# Side-chain preferences of a minibinder against a YbjN domain-containing protein

The site on this YbjN domain-containing protein posed a problem of mixed chemistry. Its β-strands and adjoining loops displayed aromatic and aliphatic side chains among hydroxyl groups and charges of both signs. A binder had to cover the nonpolar surface without depriving the polar groups of water or of a substitute partner.

The target sequence was: MNEVRAMEGKKPLTKSLVHEVLVGIPGIRPLFSPEGHACVIFKNLDDDFFFTVTMTLDGLFDDVLVFMASLENPPHLSEETALRLANRWNVERRWPRVWVRKGKIWADYHLPLPTEVEPEVLHVLFVHLFQSLVQFSEWLAENSEPSSPIVMA

The starting design, a 63-residue minibinder with two helices at the interface, was: MRNYGELTPEERERIRQDLLATFRLLDERRRTDPGSKRYDPDEEYMSDEEFERWFDEWIDELA

Structure prediction before any mutation:
């Protein structure tokens, strides 16, 4: 009896696979938008603010994973200070990319992926993406408090 | 990663505006970024009414 090792656990990279992997992450309750975007919303109870994540596939061959998160500015954070903090994050950290527009802080990734991928590889990737976002939000909360040491302009 | 507890009306509105802004940005990039998914002039953007129905159903399901 020949037992073939599952060397091919790969599946086509599709929006449905993205959603399937997301629902397998504990605590994640994603929904597809009518346009097929996967949407995840977190309330960070420790930091008193929300982040909202949208994930989809883009690129000419639907092989670029888009991960876009937005965070409302903390109540006492001016747009000028948010811009300075975002730049500081981008200088001091590798990911996510962070930018500010119209009273929101945005964090995103645009990742080229193979057109077929093992679901477990996506699972590990998605966990890292969400963890990096949580780490950014915690860093931002710590660095945006009025009593915290902040970069002198 | 943390799941979401009960939402206040203010929190629900903030999330709604965040998602709408994100969807509109993605739509805009299809028209301005040549590396994005192929431009399709017949593709319909989700109307504000369609978004509101989807959002309300989704948020009620989370609560």

All structures and effects on binding described here were computed, and are best read as plausible estimates rather than measurements. Each mutant was compared with the parent, the best design up to that point, and its swaps were carried forward only if it became the new parent.

## 1. M1V/L19V

For binding to the target, M1V/L19V was predicted to be inconsequential, and the starting design remained the parent. At the binder's N-terminus, V1 kept target F42 but lost I28, while V19 in the first helix kept target T52 but lost C39. New contacts elsewhere, including a hydrogen bond from binder S36 to target D58, may have compensated.

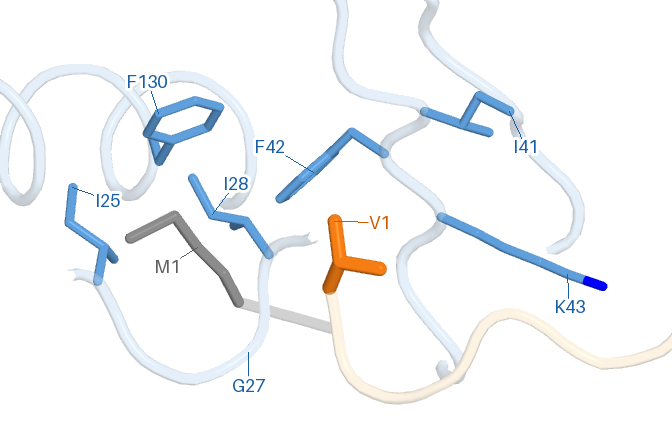
The M1V swap near target I28 and F42, with the old side chain gray, the new one orange and target residues blue. Throughout, dashed lines are the polar contacts of just the one model drawn; the text follows the consensus of the predictions, so the two can differ.

## 2. D18L

Grafting D18L onto the parent greatly improved its predicted grip on the target. In the first helix, binder D18 had touched target T52 and formed a salt bridge with K104. Leucine gave up that bridge but settled against target F50, F51, T52, S70, L71 and E72, with a backbone hydrogen bond to S70. Filling this patch with a nonpolar side chain apparently outweighed the lost charge pair. This mutant became the parent.

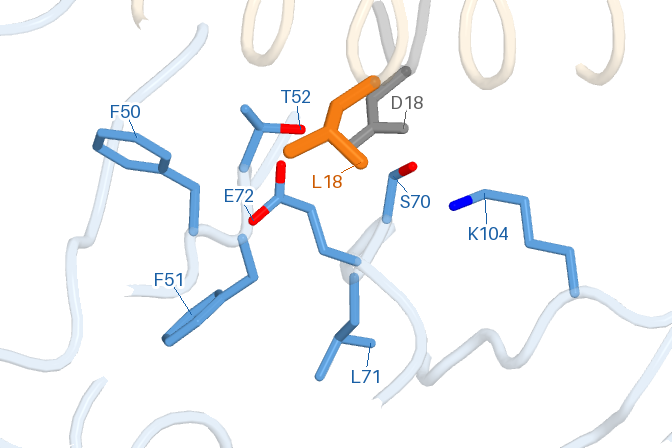
The D18L swap among target F50, T52, S70, E72 and K104.

## 3. E11Y

For the E11Y mutant, binding was expected to deteriorate. Binder E11, in the first helix, had formed a salt bridge with target K43, despite lying near the like charge of D48. Tyrosine stayed against target F50 and hydrogen-bonded to D48, but the bridge disappeared, as did the backbone pairing of binder R2 with target I41. These losses presumably exceeded the gain.

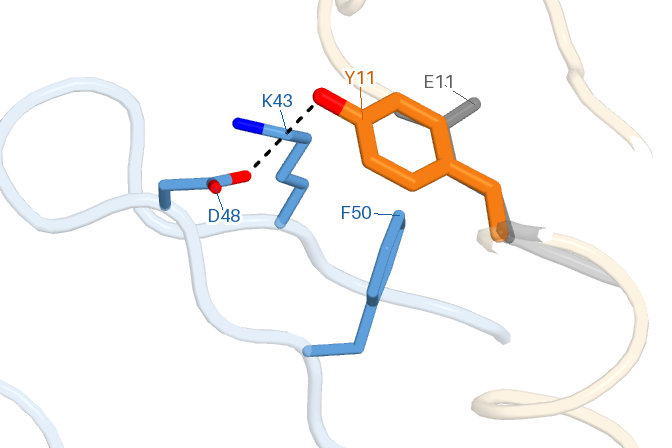
The E11Y swap beside target K43, D48 and F50.

## 4. L18R/W58Y

L18R/W58Y was harmful to predicted binding. Binder R18 hydrogen-bonded to target S70 and the L71 backbone but lost leucine's packing against F50 and F51. In the second helix, Y58 lay against target L31 and I41, abandoning tryptophan's contacts from F32 to P34 and its hydrogen bond to the F32 backbone. Either swap could have been responsible.

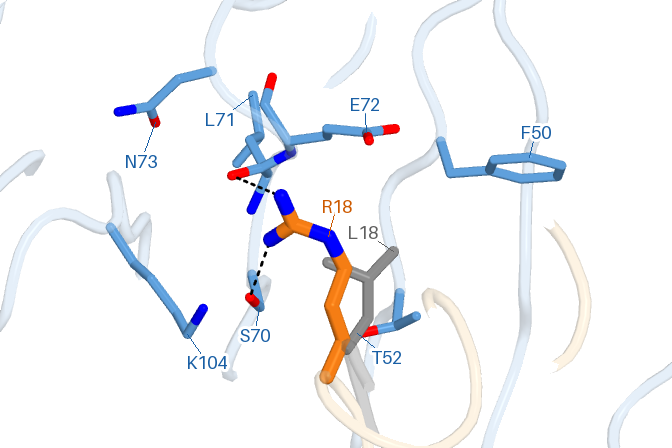
The L18R swap among target F50, T52, S70, L71 and E72.

## 5. R2V/R38P

Adding R2V/R38P to the parent tightened its modelled grip. Both positions lay in binder loops. R2 had paired with the backbone of target I41 but sat near the positive K43, whereas valine rested on target I41, F42 and F50. Binder R38 had only grazed target E35, whereas proline met L60. Less repulsion and more nonpolar contact plausibly helped, although neither swap could be credited alone. Both joined D18L in the new parent.

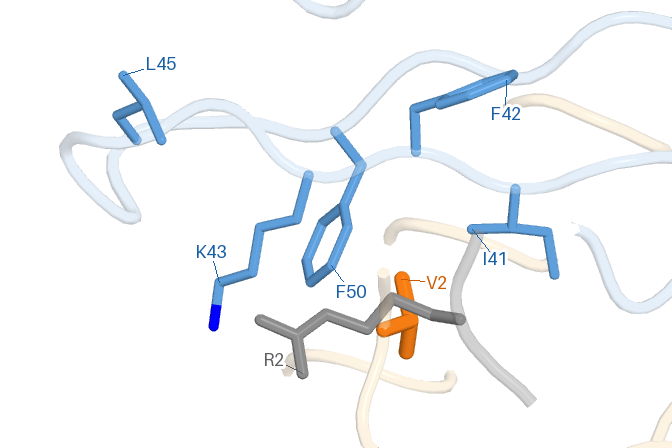
The R2V swap near target I41, F42, K43 and F50.

## 6. E28Y/M46W

For the E28Y/M46W mutant, computed binding deteriorated sharply. Binder E28, in the first helix, had formed a salt bridge with target R101, while tyrosine found no lasting partner. In the connecting loop, W46 simply lay against target P34, as methionine had. The broken bridge was the likelier cause, though the bulk of tryptophan may also have mattered.

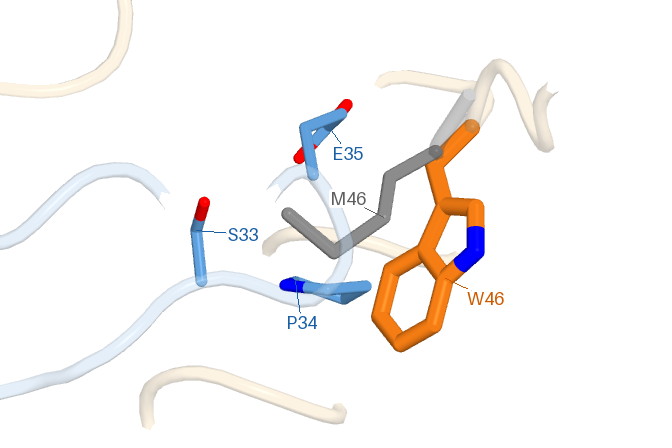
The M46W swap beside target S33, P34 and E35.

## 7. Y45P

Y45P had little consequence for predicted binding and was not retained. Tyrosine and proline alike only brushed target E35 from the binder's connecting loop, which suggested that this position contributed little to the interface. Elsewhere, binder M1 lost contact with target I28 at no evident cost.

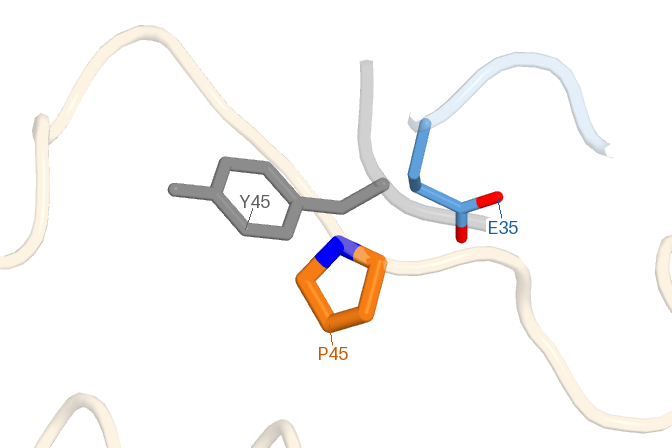
The Y45P swap near target E35.

## 8. E11V/T22I

Grafting E11V/T22I onto the parent greatly loosened its predicted grip. Binder V11 kept target F50 but could not form the salt bridge with K43. Midway along the first helix, I22 retained target T54 and M68 and reached A69 and S70, but lost W106. The missing charge, the larger side chain against the strands, or both may have accounted for the decline.

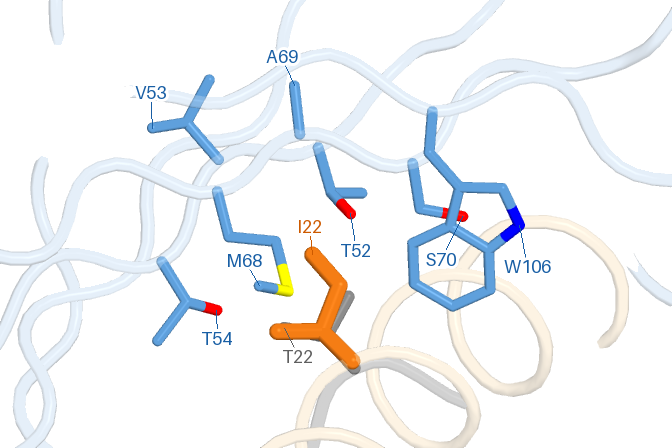
The T22I swap among target T54, M68, A69, S70 and W106.

## 9. I15M/L62D

For the I15M/L62D mutant, binding was predicted to be much weaker. In the first helix, M15 preserved isoleucine's contacts with target I41 and F50. Near the end of the second helix, L62 had lain against target R29 and L31, with a backbone hydrogen bond to R29, whereas aspartate scarcely reached that arginine. The contacts pointed to L62D, although its effect was not isolated.

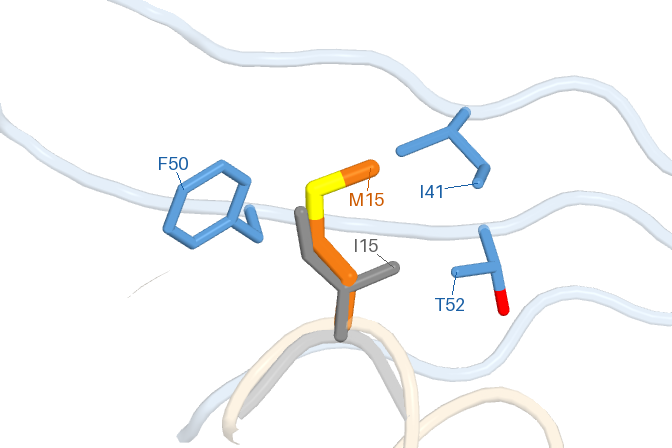
The I15M swap beside target I41, F50 and T52.

## 10. L18I

For modelled binding, L18I was very harmful. Of leucine's target partners, isoleucine kept only T52 and E72, and binder L7 and R14 also lost their packing against target F50. Because the two side chains are similarly hydrophobic isomers, the result implicated shape: branching next to the backbone probably kept isoleucine from fitting the same space.

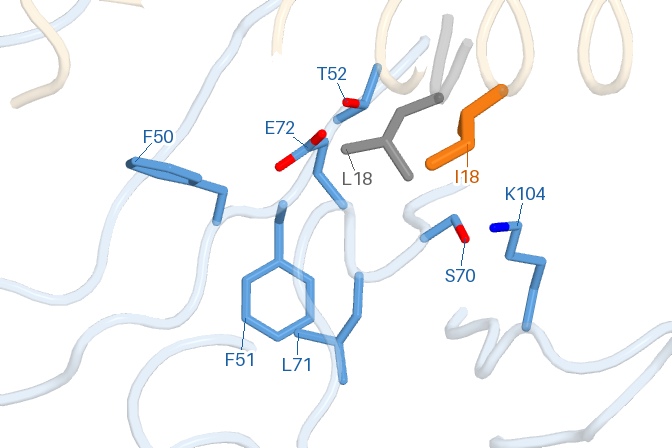
The L18I swap among target F50, F51, T52, S70 and E72.

## 11. R14Y/R29E

Introducing R14Y/R29E into the parent's first helix loosened its computed grip. Y14 still touched target F50 and E72 but lacked arginine's salt bridge to E72 and hydrogen bond to the D48 backbone. Binder R29 had bridged to target D108 and hydrogen-bonded to H110, while glutamate merely skimmed M68. Removing a positive charge near target R97 apparently did not repay these combined losses.

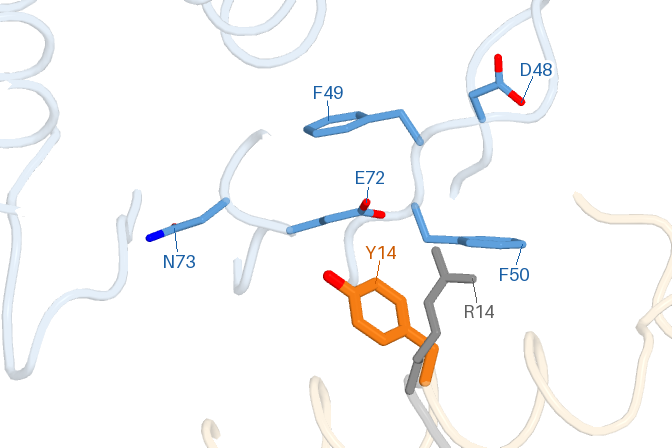
The R14Y swap near target D48, F50 and E72.

## 12. W54Y

For the W54Y mutant, predicted binding deteriorated. From the binder's second helix, tyrosine preserved the contacts with target L31 and F32 and even the hydrogen bond to the F32 backbone. However, both this position and binder F23 lost touch with target S33, suggesting that the larger indole ring supplied useful coverage.

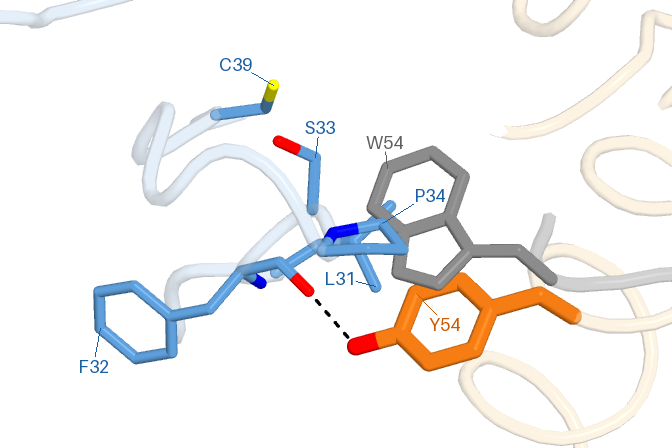
The W54Y swap beside target L31, F32 and S33.

## 13. L19Y/W54V

L19Y/W54V was predicted to harm binding severely. Binder Y19 kept target C39 and T52, adding contact with I41 and a hydrogen bond to the V40 backbone. Binder V54, however, hardly reached target L31, and neither it nor binder W58 still bonded to the target F32 backbone. Losing the large ring seemed costly, consistent with W54Y, though Y19 may also have disturbed its neighbour L18, which lost its bond to target S70.

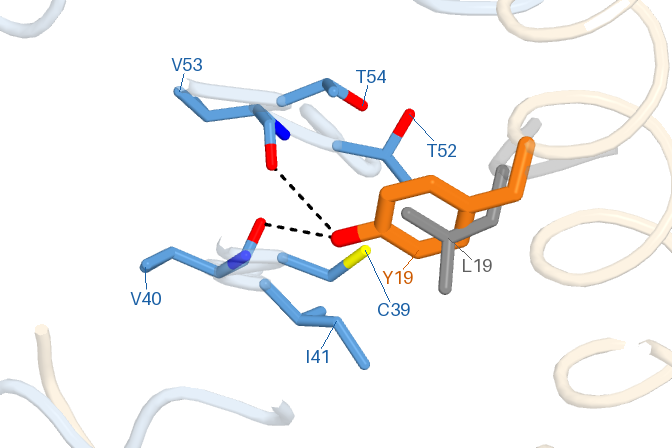
The L19Y swap among target C39, V40, I41 and T52.

## 14. L18H

Grafting L18H onto the parent weakened its expected hold on the target. Histidine hydrogen-bonded to target T54, S70 and the T52 backbone and leaned on A69 and W106, but left F50, F51, L71 and E72. The new polar bonds apparently could not replace leucine's packing, perhaps because polar groups must shed water to form them.

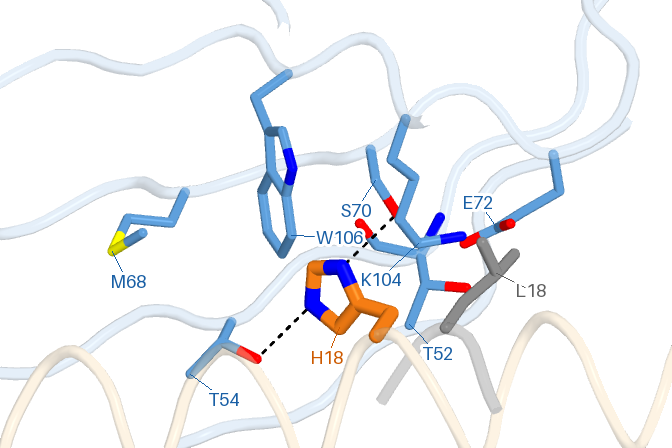
The L18H swap among target T52, T54, S70 and W106.

## 15. R29V/P38W

For the R29V/P38W mutant, modelled binding declined. Binder V29 made no persistent contact, forfeiting arginine's links to target D108 and H110. In the loop, W38 lay against target D58 instead of L60. The result agreed with a useful role for binder R29, but here, as with R29E, a second swap confounded the comparison.

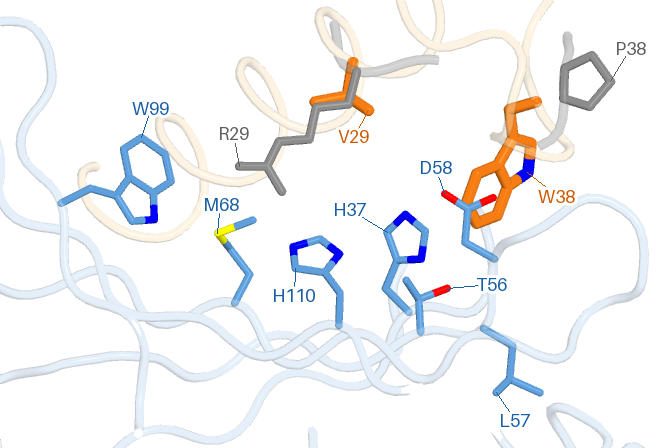
The R29V/P38W swaps with target D58, M68, W99 and H110.

## 16. M1L/L18M

For predicted binding, M1L/L18M was detrimental. Binder L1 kept target G27 but lost I28. Binder M18 touched the same target residues as leucine, yet lacked the backbone hydrogen bond to S70. Methionine's greater flexibility may have made that fit more costly, although the N-terminal swap could have contributed.

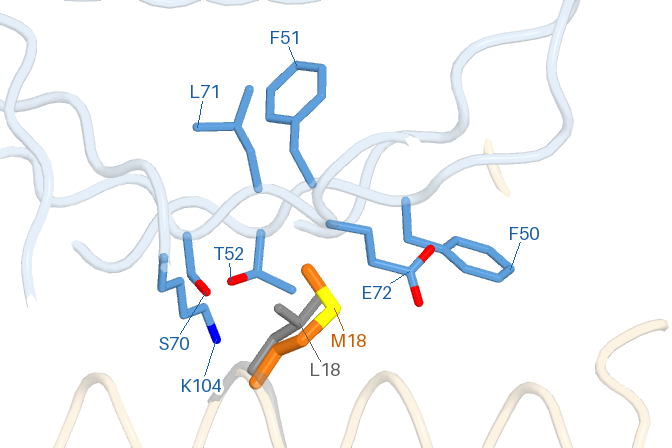
The L18M swap among target F50, F51, T52, S70 and L71.

## 17. T22L/S36H

Placing T22L/S36H on the parent greatly loosened its modelled grip. Binder L22 added target T52, V53, A69 and S70 to threonine's partners, and H36 in the binder loop preserved a hydrogen bond to target D58. However, binder L18 and K37 lost their backbone hydrogen bonds to target S70 and D58, respectively. As with T22I, extra bulk may have unsettled nearby contacts, but neither swap at position 22 was tested alone.

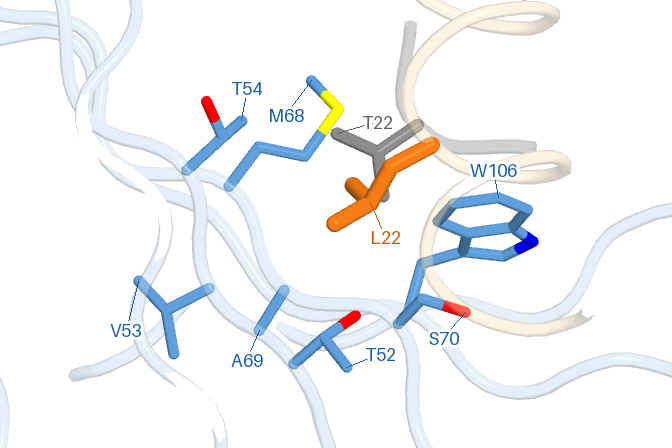
The T22L swap among target T52, T54, M68, S70 and W106.

## 18. V2T

For the V2T mutant, binding was expected to weaken. Threonine hydrogen-bonded to the backbone of target G27 and touched I28 and F42, giving up valine's contacts with I41 and F50. Since the two side chains are close in size, the result suggested a preference for nonpolar character at binder position 2.

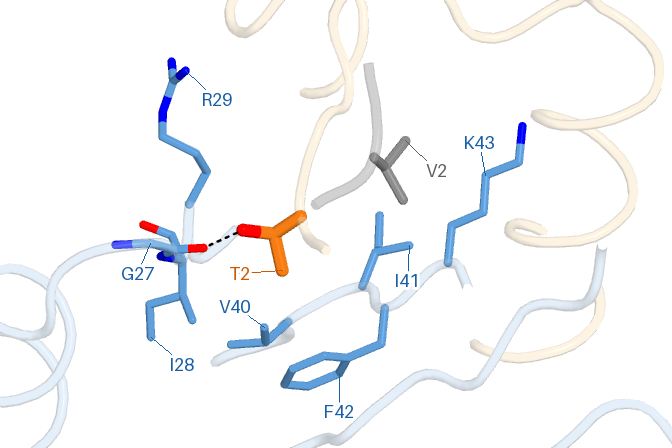
The V2T swap near target G27, I28, I41 and F42.

## 19. F23V/E28K

F23V/E28K was highly damaging to predicted binding. The mutant could not be placed reliably on the target, so no new contacts could explain the result. In the parent's first helix, F23 had covered target S33, H37 and C39, and binder E28 had paired with target R101. Shrinking the former and reversing the charge of the latter plausibly removed both supports.

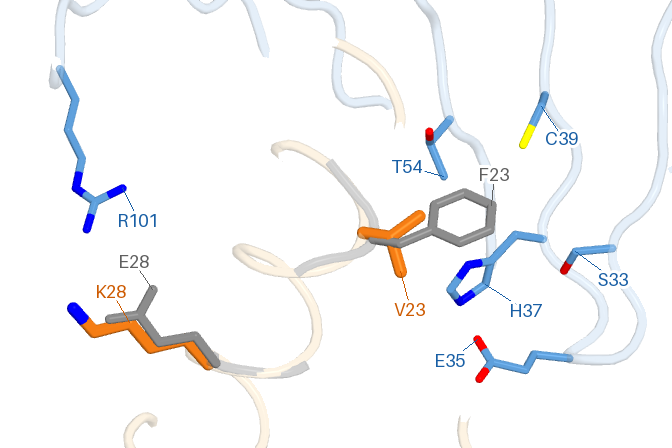
The F23V/E28K swaps with target S33, H37, C39 and R101.

## The resulting design and the demands of the site

The best design overall carried R2V/D18L/R38P and was predicted to bind far better than the starting design, with a confidently modelled interface.

Its sequence was: MVNYGELTPEERERIRQLLLATFRLLDERRRTDPGSKPYDPDEEYMSDEEFERWFDEWIDELA

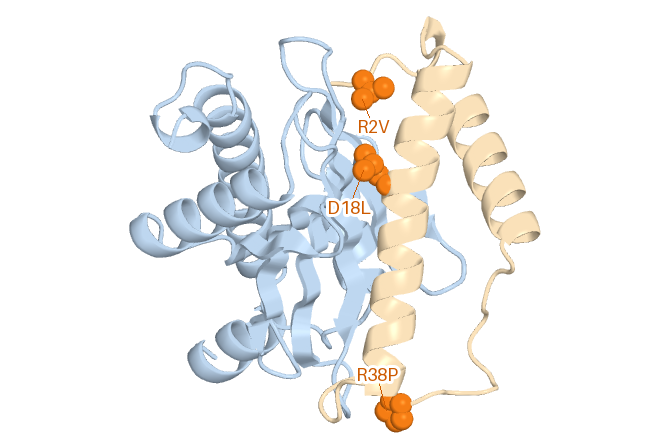
The final complex, with the target pale blue, the binder pale orange and the side chains changed by R2V/D18L/R38P as orange spheres.

The predictions favoured a closely fitted, largely nonpolar face on the binder's first helix. The clearest preference was for leucine at position 18, against the target strands bearing F50 and S70, where aspartate, histidine and even isoleucine were each inferior. Beside it, the best design kept the small T22 against target M68 and W106, and the aromatic F23 against target H37 and C39.

Around this centre, the predictions favoured nonpolar valine at binder position 2 and a large tryptophan ring at 54. With less certainty, because the evidence came from paired swaps, they favoured binder P38 against target L60, and binder W58 and L62 along the target stretch from R29 to F32. The same caution applied to the complementary charges of binder E11, R14, E28 and R29, which met target K43, E72, R101 and D108, respectively. On this evidence, the changes to avoid were breaking those salt bridges, enlarging position 22, shrinking the aromatic anchors, and trading well-fitted nonpolar packing for additional hydrogen bonds.